# Stepwise mutation of a nanobody against a carboxymuconolactone decarboxylase-like protein

The starting design was a 121-residue nanobody (VHH) that had no reliably predicted position on its target, so none of its three binding loops, CDR1 to CDR3, could be assigned contacts. The target was a carboxymuconolactone decarboxylase-like domain-containing protein from Bacilli, possibly represented here by a single domain.

Target sequence: MVNKPITEKLSPKFKDFTPDLSSYTDNILFKEVWLDEKLDSKTRSIVTLTILATLGNTEQMPFHLEIAYKNGVTKDELSALCTHLAFYIGWPQAMALLNKIIL

Starting nanobody: QVQLQESGGGLVQAGGSLRLSCAASRSIPDFIRMNWYRQPPGMQRELVATIRGFDFTKYADSVKGRFTISRDRARNTVYLQMNSLKPEDTGVYYCNAVPFESPDYDSDHYWGQGTQVTVSS

Co-folded model of the target and the binder:
């Protein structure tokens, strides 16, 4: 099973103030960490969405939902994920993710 | 480079129907968000409908219940079924493909050339 490349890049508006973060995002996170086959990209996407929901970071959710779709996460799996998370991180945090999926 | 081509526009009387098509020059992955925009005469371009990921759809309030966005993956085509058309629906309709929307990550946007829809009273 081959991990799918992430071709997206950090917005160029950050390049001048945080050039190292931009470089590490584009060249290490997306081109090395996400491509490492010890954990498949579908599983990495589910983990990342879980972290974002736990932290309440709704601004990052649209990007990672699109990556999850690219990596083969299904609608039924996202439904189960939201339901599962409600019992561990609480309804408000789970509902925040649900709203980004539906709306 | 992905090219999008709209078709199906034309002149129609109020109350009528049209179906717009947006054909892609190559396969569009299922995760890519597809939008229809319209530009009324002398006005700014406005979002009309979106279809994303798992065929979740959204519509502008002005077209809810009258317009339906859908896709045919085998034909690499997105459709906009427009029913109960009004003169206010007149404009150039554009197809648009957006992998994602984010303040933090750069996203390529792809646009068609547009198709004219004219609704006469």

Every structure and effect on binding described here was computed, and is best read as a plausible estimate rather than a measurement. Residues are numbered sequentially along each chain, not by an antibody convention. A script chose the mutations, and each variant was made from and compared with the best design at that point, called the parent.

## 1. R52Y/D104Q

The double mutation R52Y/D104Q underperformed the starting design in silico. It replaced a positive charge in CDR2 with an aromatic ring and a negative charge in CDR3 with a neutral amide. Neither design could be placed reliably on the target, so no contact explained the result, and the starting design remained the parent.

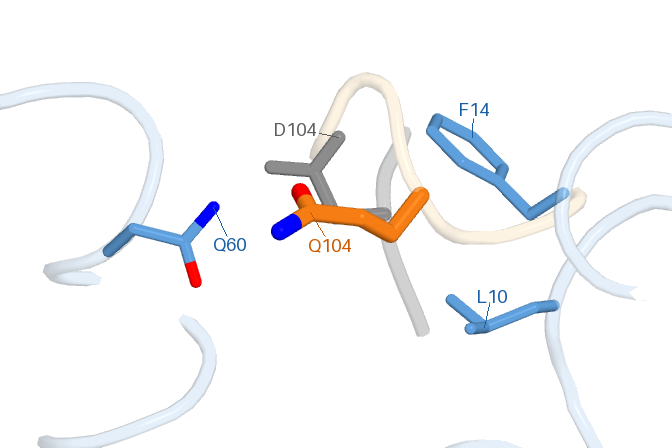
D104Q near target L10, F14 and Q60, with the old side chain gray, the new one orange and target residues blue, as in all the close-ups. These views use one predicted model apiece and draw its polar contacts as dashes; a bond that most other predictions lack is treated as absent in the text.

## 2. Y105G

Y105G, in CDR3, was expected to hurt binding. Glycine removed a large aromatic side chain and allowed the backbone more freedom, which can make a loop costlier to order against a partner. With the binding mode uncertain before and after, no particular lost contact could be identified.

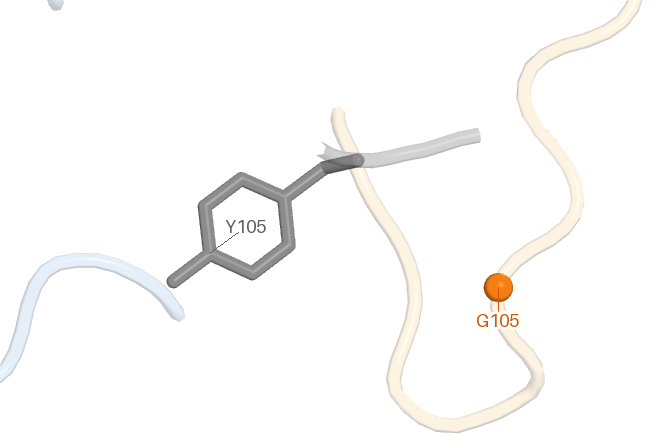
Y105G, with the old binder superimposed on the new pose and no target residue near enough to draw.

## 3. Y105Q

With Y105Q, the nanobody again underperformed in silico and again lacked a dependable placement. Glutamine does not loosen a backbone as glycine does, so flexibility alone was an unlikely explanation for both results. The two variants shared the loss of tyrosine, suggesting that its side chain contributed something.

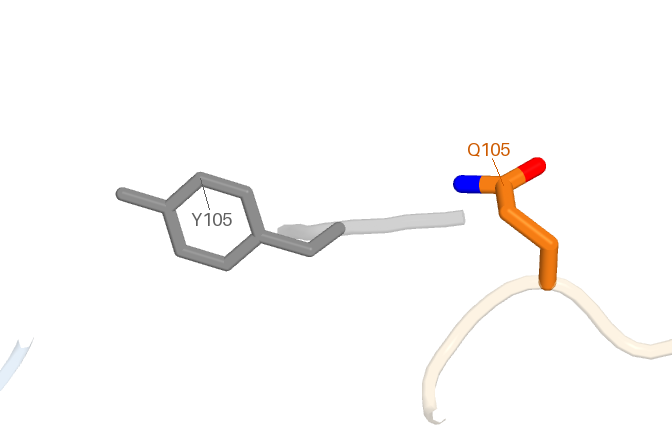
Y105Q, with the old binder overlaid on the new pose and no target residue within drawing distance.

## 4. R33K/R52N

R33K/R52N outperformed the starting design in silico and gave a well-defined predicted complex. In CDR2, N52 formed a hydrogen bond to the backbone of target I101 and rested against target L103, at the C-terminus. K33, in CDR1, made no consistent contact. A short amide is well suited to exposed backbone at the end of a helix, but the two mutations arrived together and neither could take sole credit.

This variant became the parent. Its CDR2 lay against the target's C-terminal region, while CDR3 reached across the helix bearing target Q60, F63 and E66 to the loop around target S11.

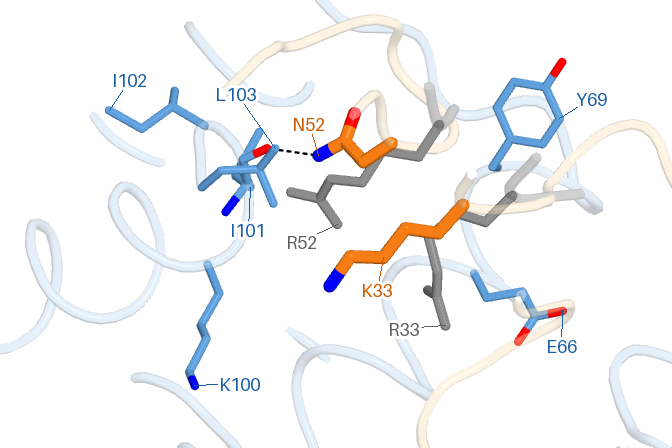
R33K/R52N with target E66, Y69 and K100 to L103.

## 5. G53R/D106S

G53R/D106S was expected to hurt binding, and the complex became uncertain again. In the parent, G53 of CDR2 only grazed target Y69, and D106 of CDR3 lay against target P12. Arginine may have been too bulky beside Y69, or serine may have weakened the contact with the target loop, but the pair did not separate these possibilities.

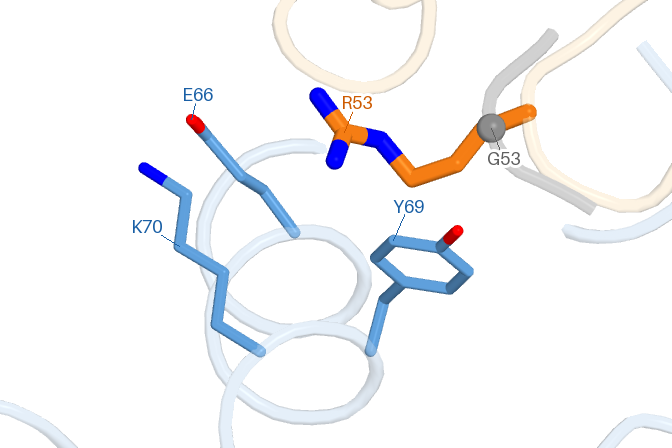
G53R beside target E66, Y69 and K70.

## 6. N52D

N52D underperformed the parent in silico by a wide margin. The asparagine had bonded to the backbone of target I101 and touched target L103, whereas the aspartate variant had no dependable placement. The two side chains are almost the same shape, but aspartate is negative and cannot donate a hydrogen bond. Loss of a donor, perhaps with repulsion from the target's terminal carboxylate, was a plausible cause.

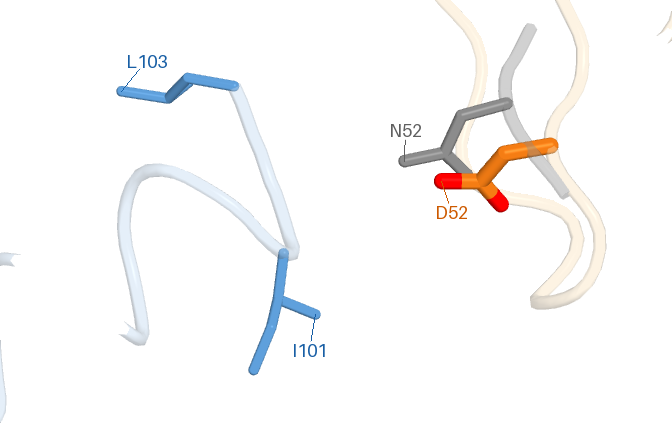
N52D with target I101 and L103.

## 7. P99I/F100I

The CDR3 pair P99I/F100I performed about as well as the parent in silico. P99 had only brushed target E66, and I99 found no lasting partner. F100 had lain against target F63 and E66, while I100 met P62 and F63 as the nanobody shifted.

Binder E101 gained a main-chain hydrogen bond with target K9, and binder S102 and P103 both reached target L10. In exchange, P103 left target E59, and binder D104 lost its hydrogen bonds to target S11 and Q60. Gains and losses apparently balanced, and the parent was kept.

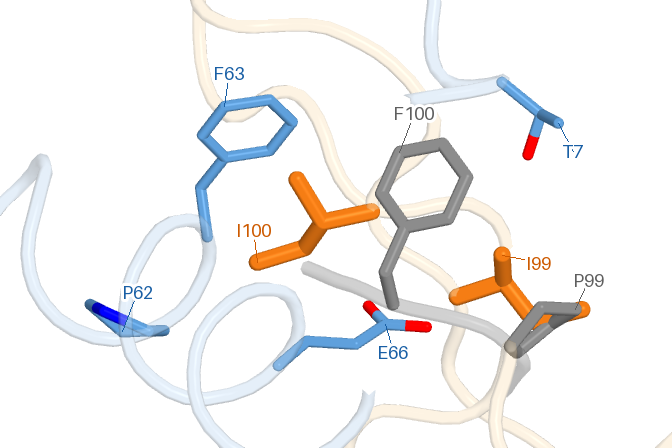
P99I/F100I with target T7, P62, F63 and E66.

## 8. N52R/F56I

Combining N52R/F56I in CDR2 was expected to hurt, and it left the binding mode unresolved. In the parent, N52 bonded to the target backbone while F56 covered target K75, I101, I102 and L103. The variant restored the long, charged starting residue at one position and put a smaller, branched side chain at the other. Either could have disturbed the fit around the target's C-terminus.

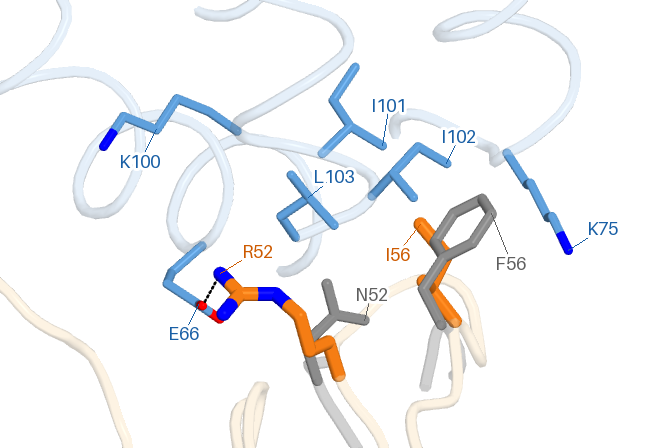
N52R/F56I with target E66, K75 and K100 to L103.

## 9. D30Y/F100S

The variant D30Y/F100S underperformed in silico and could not be positioned with confidence. D30, in CDR1, had touched target Y69, and F100 had rested on target F63 and E66. Serine offers little nonpolar surface, unlike the isoleucine tolerated at position 100 in variant 7. That loss may have mattered, although the added bulk at position 30 could also have been responsible.

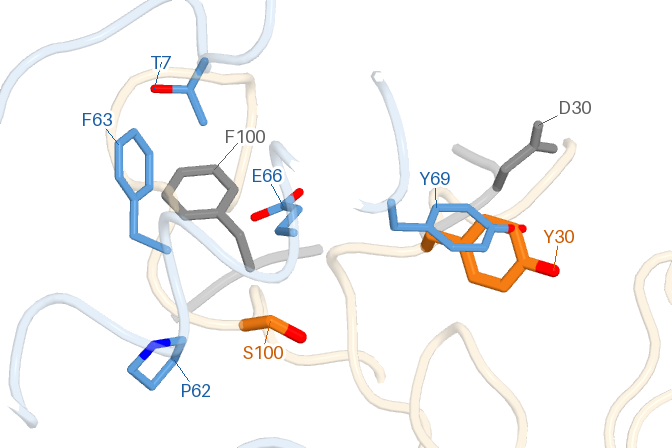
D30Y/F100S overlaid on the parent's pose, with target T7, P62, F63, E66 and Y69.

## 10. F56Y

F56Y was expected to hurt binding. It added only a hydroxyl to the ring that lay against target K75 and I101 to L103, yet the predicted complex lost its definition. Three aliphatic residues and the hydrocarbon stem of a lysine make a largely nonpolar patch, where the hydroxyl may have lacked either room or a hydrogen-bonding partner.

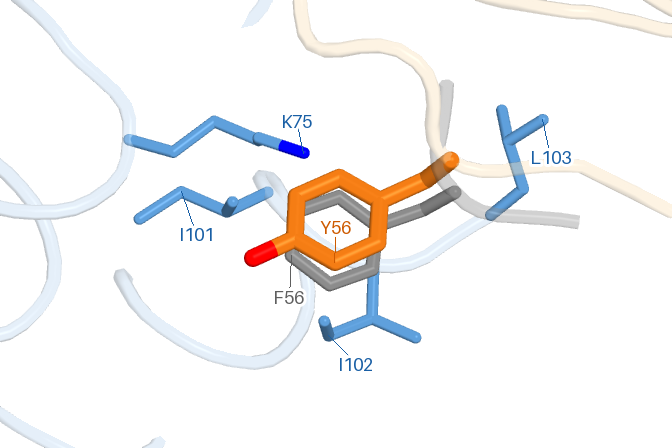
F56Y beside target K75, I101, I102 and L103.

## 11. F56R

In silico, F56R underperformed the parent severely, with no reliable placement to replace the ring's contacts. Arginine would have brought a positive charge onto the same nonpolar patch, close to the positive target K75. Together with the milder result for tyrosine, this suggested that the site tolerated polarity poorly and positive charge still less.

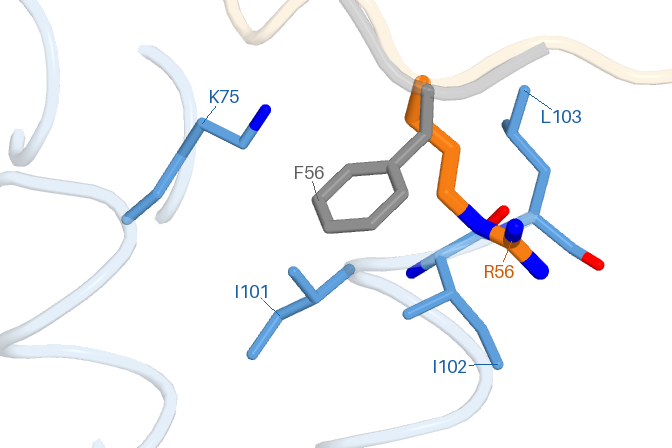
F56R superimposed on the parent's pose, with target K75 and I101 to L103.

## 12. N52Q/D104G

N52Q/D104G underperformed in silico, and its position on the target was uncertain. Glutamine kept the amide with which N52 had bonded to target I101, but held it one carbon farther out. D104 had made a main-chain hydrogen bond with target S11 and another hydrogen bond to target Q60. Glycine removed its side chain and may have loosened CDR3. With both loops altered, the cost could not be apportioned.

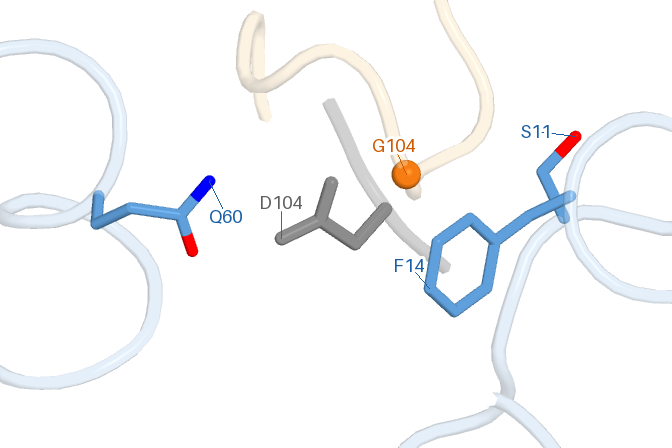
D104G with target S11, F14 and Q60.

## 13. N52D/Y105F

N52D/Y105F was expected to hurt binding greatly, and it yielded no trustworthy complex. In the parent, Y105 sat among target L10, F30 and F63, a hydrophobic group suited to the ring that phenylalanine retained. Since N52D alone had already been very damaging, presumably through loss of the bond to target I101, this variant revealed little about the tyrosine hydroxyl.

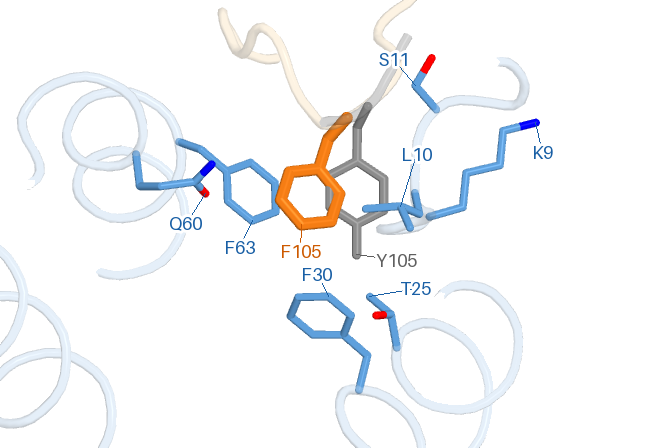
Y105F among target residues including L10, T25, F30 and F63.

## 14. P99R

P99R outperformed the parent in silico by a large margin. Where proline had scarcely reached target E66, arginine lay against it and formed salt bridges with both E66 and target E8. Binder D106 also gained a hydrogen bond to target S11.

The long, positive side chain thus linked acidic residues from the target's N-terminal loop and one of its helices, which apparently outweighed the nearby like charge of target K70. Removing proline had brought no net gain in variant 7, albeit alongside another mutation, consistent with a role for the charge pairing. R33K/R52N/P99R became the parent.

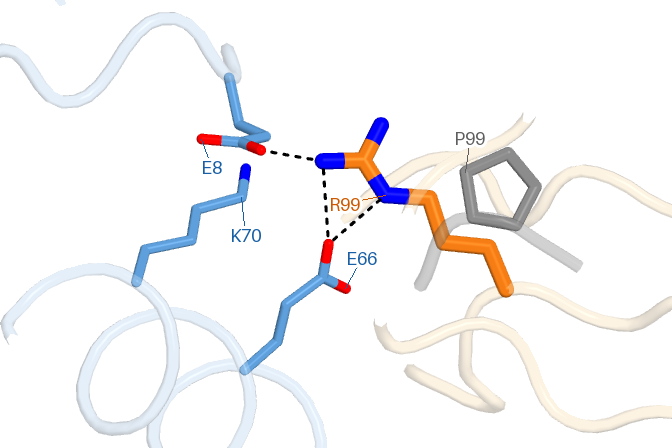
P99R with target E8, E66 and K70.

## 15. G53N

Against this parent, G53N underperformed in silico. Asparagine made fuller contact with target Y69 than glycine had, binder I32 reached target E66, and framework residue R73 gained a hydrogen bond to Y69. However, F31 of CDR1 lost its contacts with target L65, E66 and Y69. The new interactions seemingly did not repay the displacement of that aromatic ring from the helix.

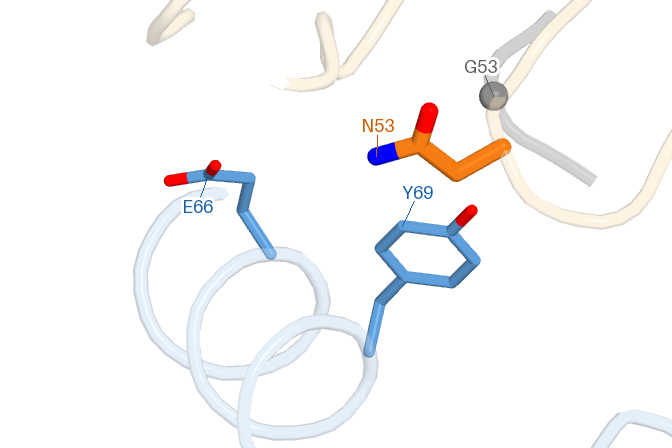
G53N next to target E66 and Y69.

## 16. I32L

I32L, in CDR1, was expected to make little difference. Neither isomer held a consistent contact with the target, which fitted a neutral result. Binder D30 gained a hydrogen bond to target Y69 and R99 settled against target E8, but these adjustments brought no clear advantage and the mutation was not carried forward.

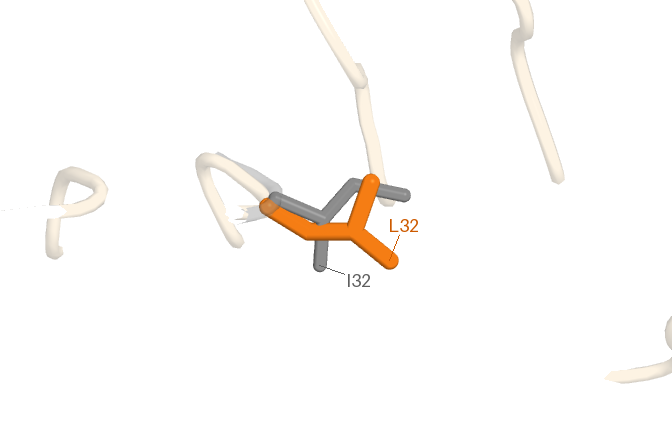
I32L, with no target residue close enough to appear.

## 17. G53P

G53P was expected to help binding. Where glycine had only skimmed target Y69, proline rested against both Y69 and E66, and the nanobody shifted. Binder F54 gained contacts with target A68 and T74 but lost a backbone hydrogen bond to target K75. Binder F31 exchanged target L65 for K70, and binder D30 left Y69.

Proline's compact, nonpolar ring may have filled the space while stiffening CDR2. Unlike asparagine at this position, it left F31 in contact with E66 and Y69. The variant became the parent.

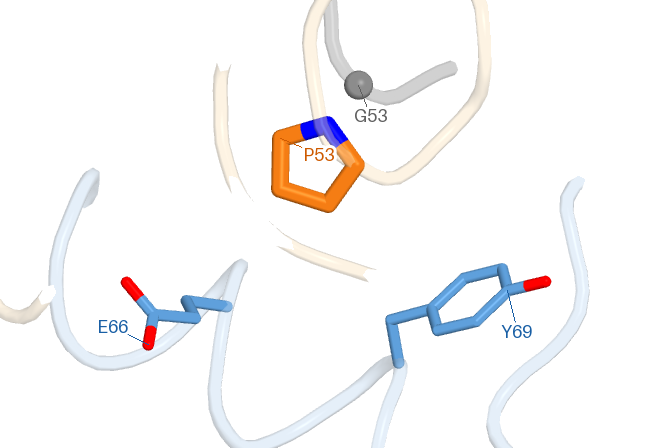
G53P next to target E66 and Y69.

## 18. F31R

F31R underperformed markedly in silico and was discarded. Phenylalanine had spanned target E66, Y69 and K70, whereas arginine touched only Y69. Binder P53 lost target E66 and binder F54 lost target A68 and T74, although F54 regained its backbone hydrogen bond to K75 and binder F100 met E66. Arginine formed no salt bridge here, in contrast to position 99. This site appeared to prefer a flat, neutral ring, perhaps partly because target K70 lay so close.

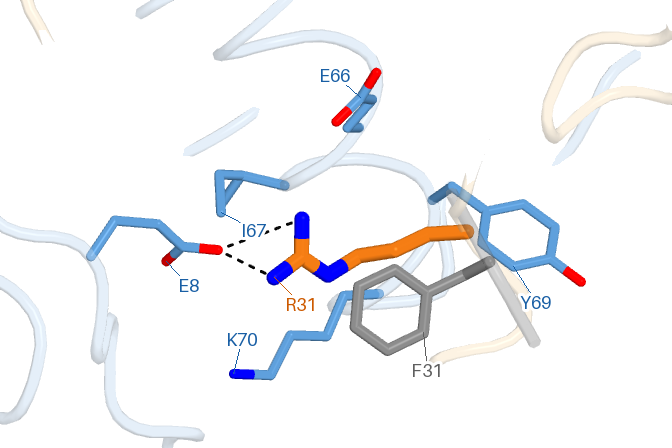
F31R with target E8, E66, I67, Y69 and K70.

## The resulting design and the target's preferences

The best design was variant 17, which carried R33K/R52N/G53P/P99R. It far outperformed the starting nanobody in silico, and its interface was predicted with confidence.

Final nanobody: QVQLQESGGGLVQAGGSLRLSCAASRSIPDFIKMNWYRQPPGMQRELVATINPFDFTKYADSVKGRFTISRDRARNTVYLQMNSLKPEDTGVYYCNAVRFESPDYDSDHYWGQGTQVTVSS

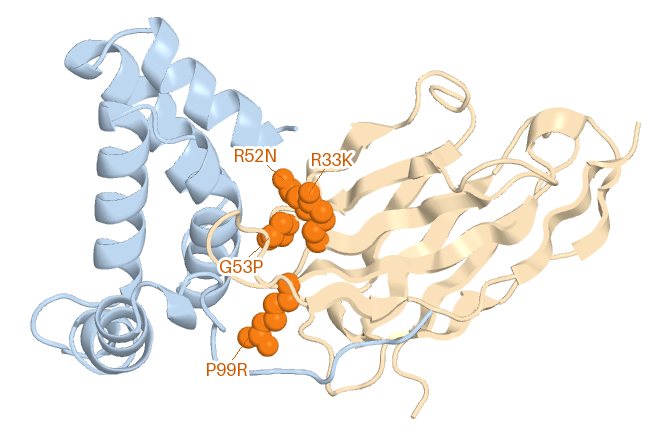
The whole final complex, with the target pale blue, the binder pale orange and side chains that differ from the start shown as orange spheres.

The predictions favored a binder that engaged three neighboring parts of the target. At the C-terminus, they favored a short, neutral amide at binder position 52, bonded to the backbone of target I101, and phenylalanine at 56 against target K75, I101 and I102. Along the helix bearing target E66 and Y69, they favored an aromatic ring at 31 and proline at 53. Binder F54 and framework R73 added contacts there, though neither was mutated.

Between that helix and the N-terminal loop, the largest predicted gain came from arginine at 99, bridging target E8 and E66. The rest of CDR3 supported it: F100 and Y105 lay against target L10 and F63, while E101, D104 and D106 made main-chain hydrogen bonds with target F63, K13 and S11, respectively.

The predictions argued most strongly against aspartate at 52 and arginine at 31 or 56, and less strongly against tyrosine at 56, asparagine at 53 and, in the starting design, removal of the ring at 105. Overall, they favored added charge where it met opposite charges directly, with nonpolar rings kept over the surrounding target surface.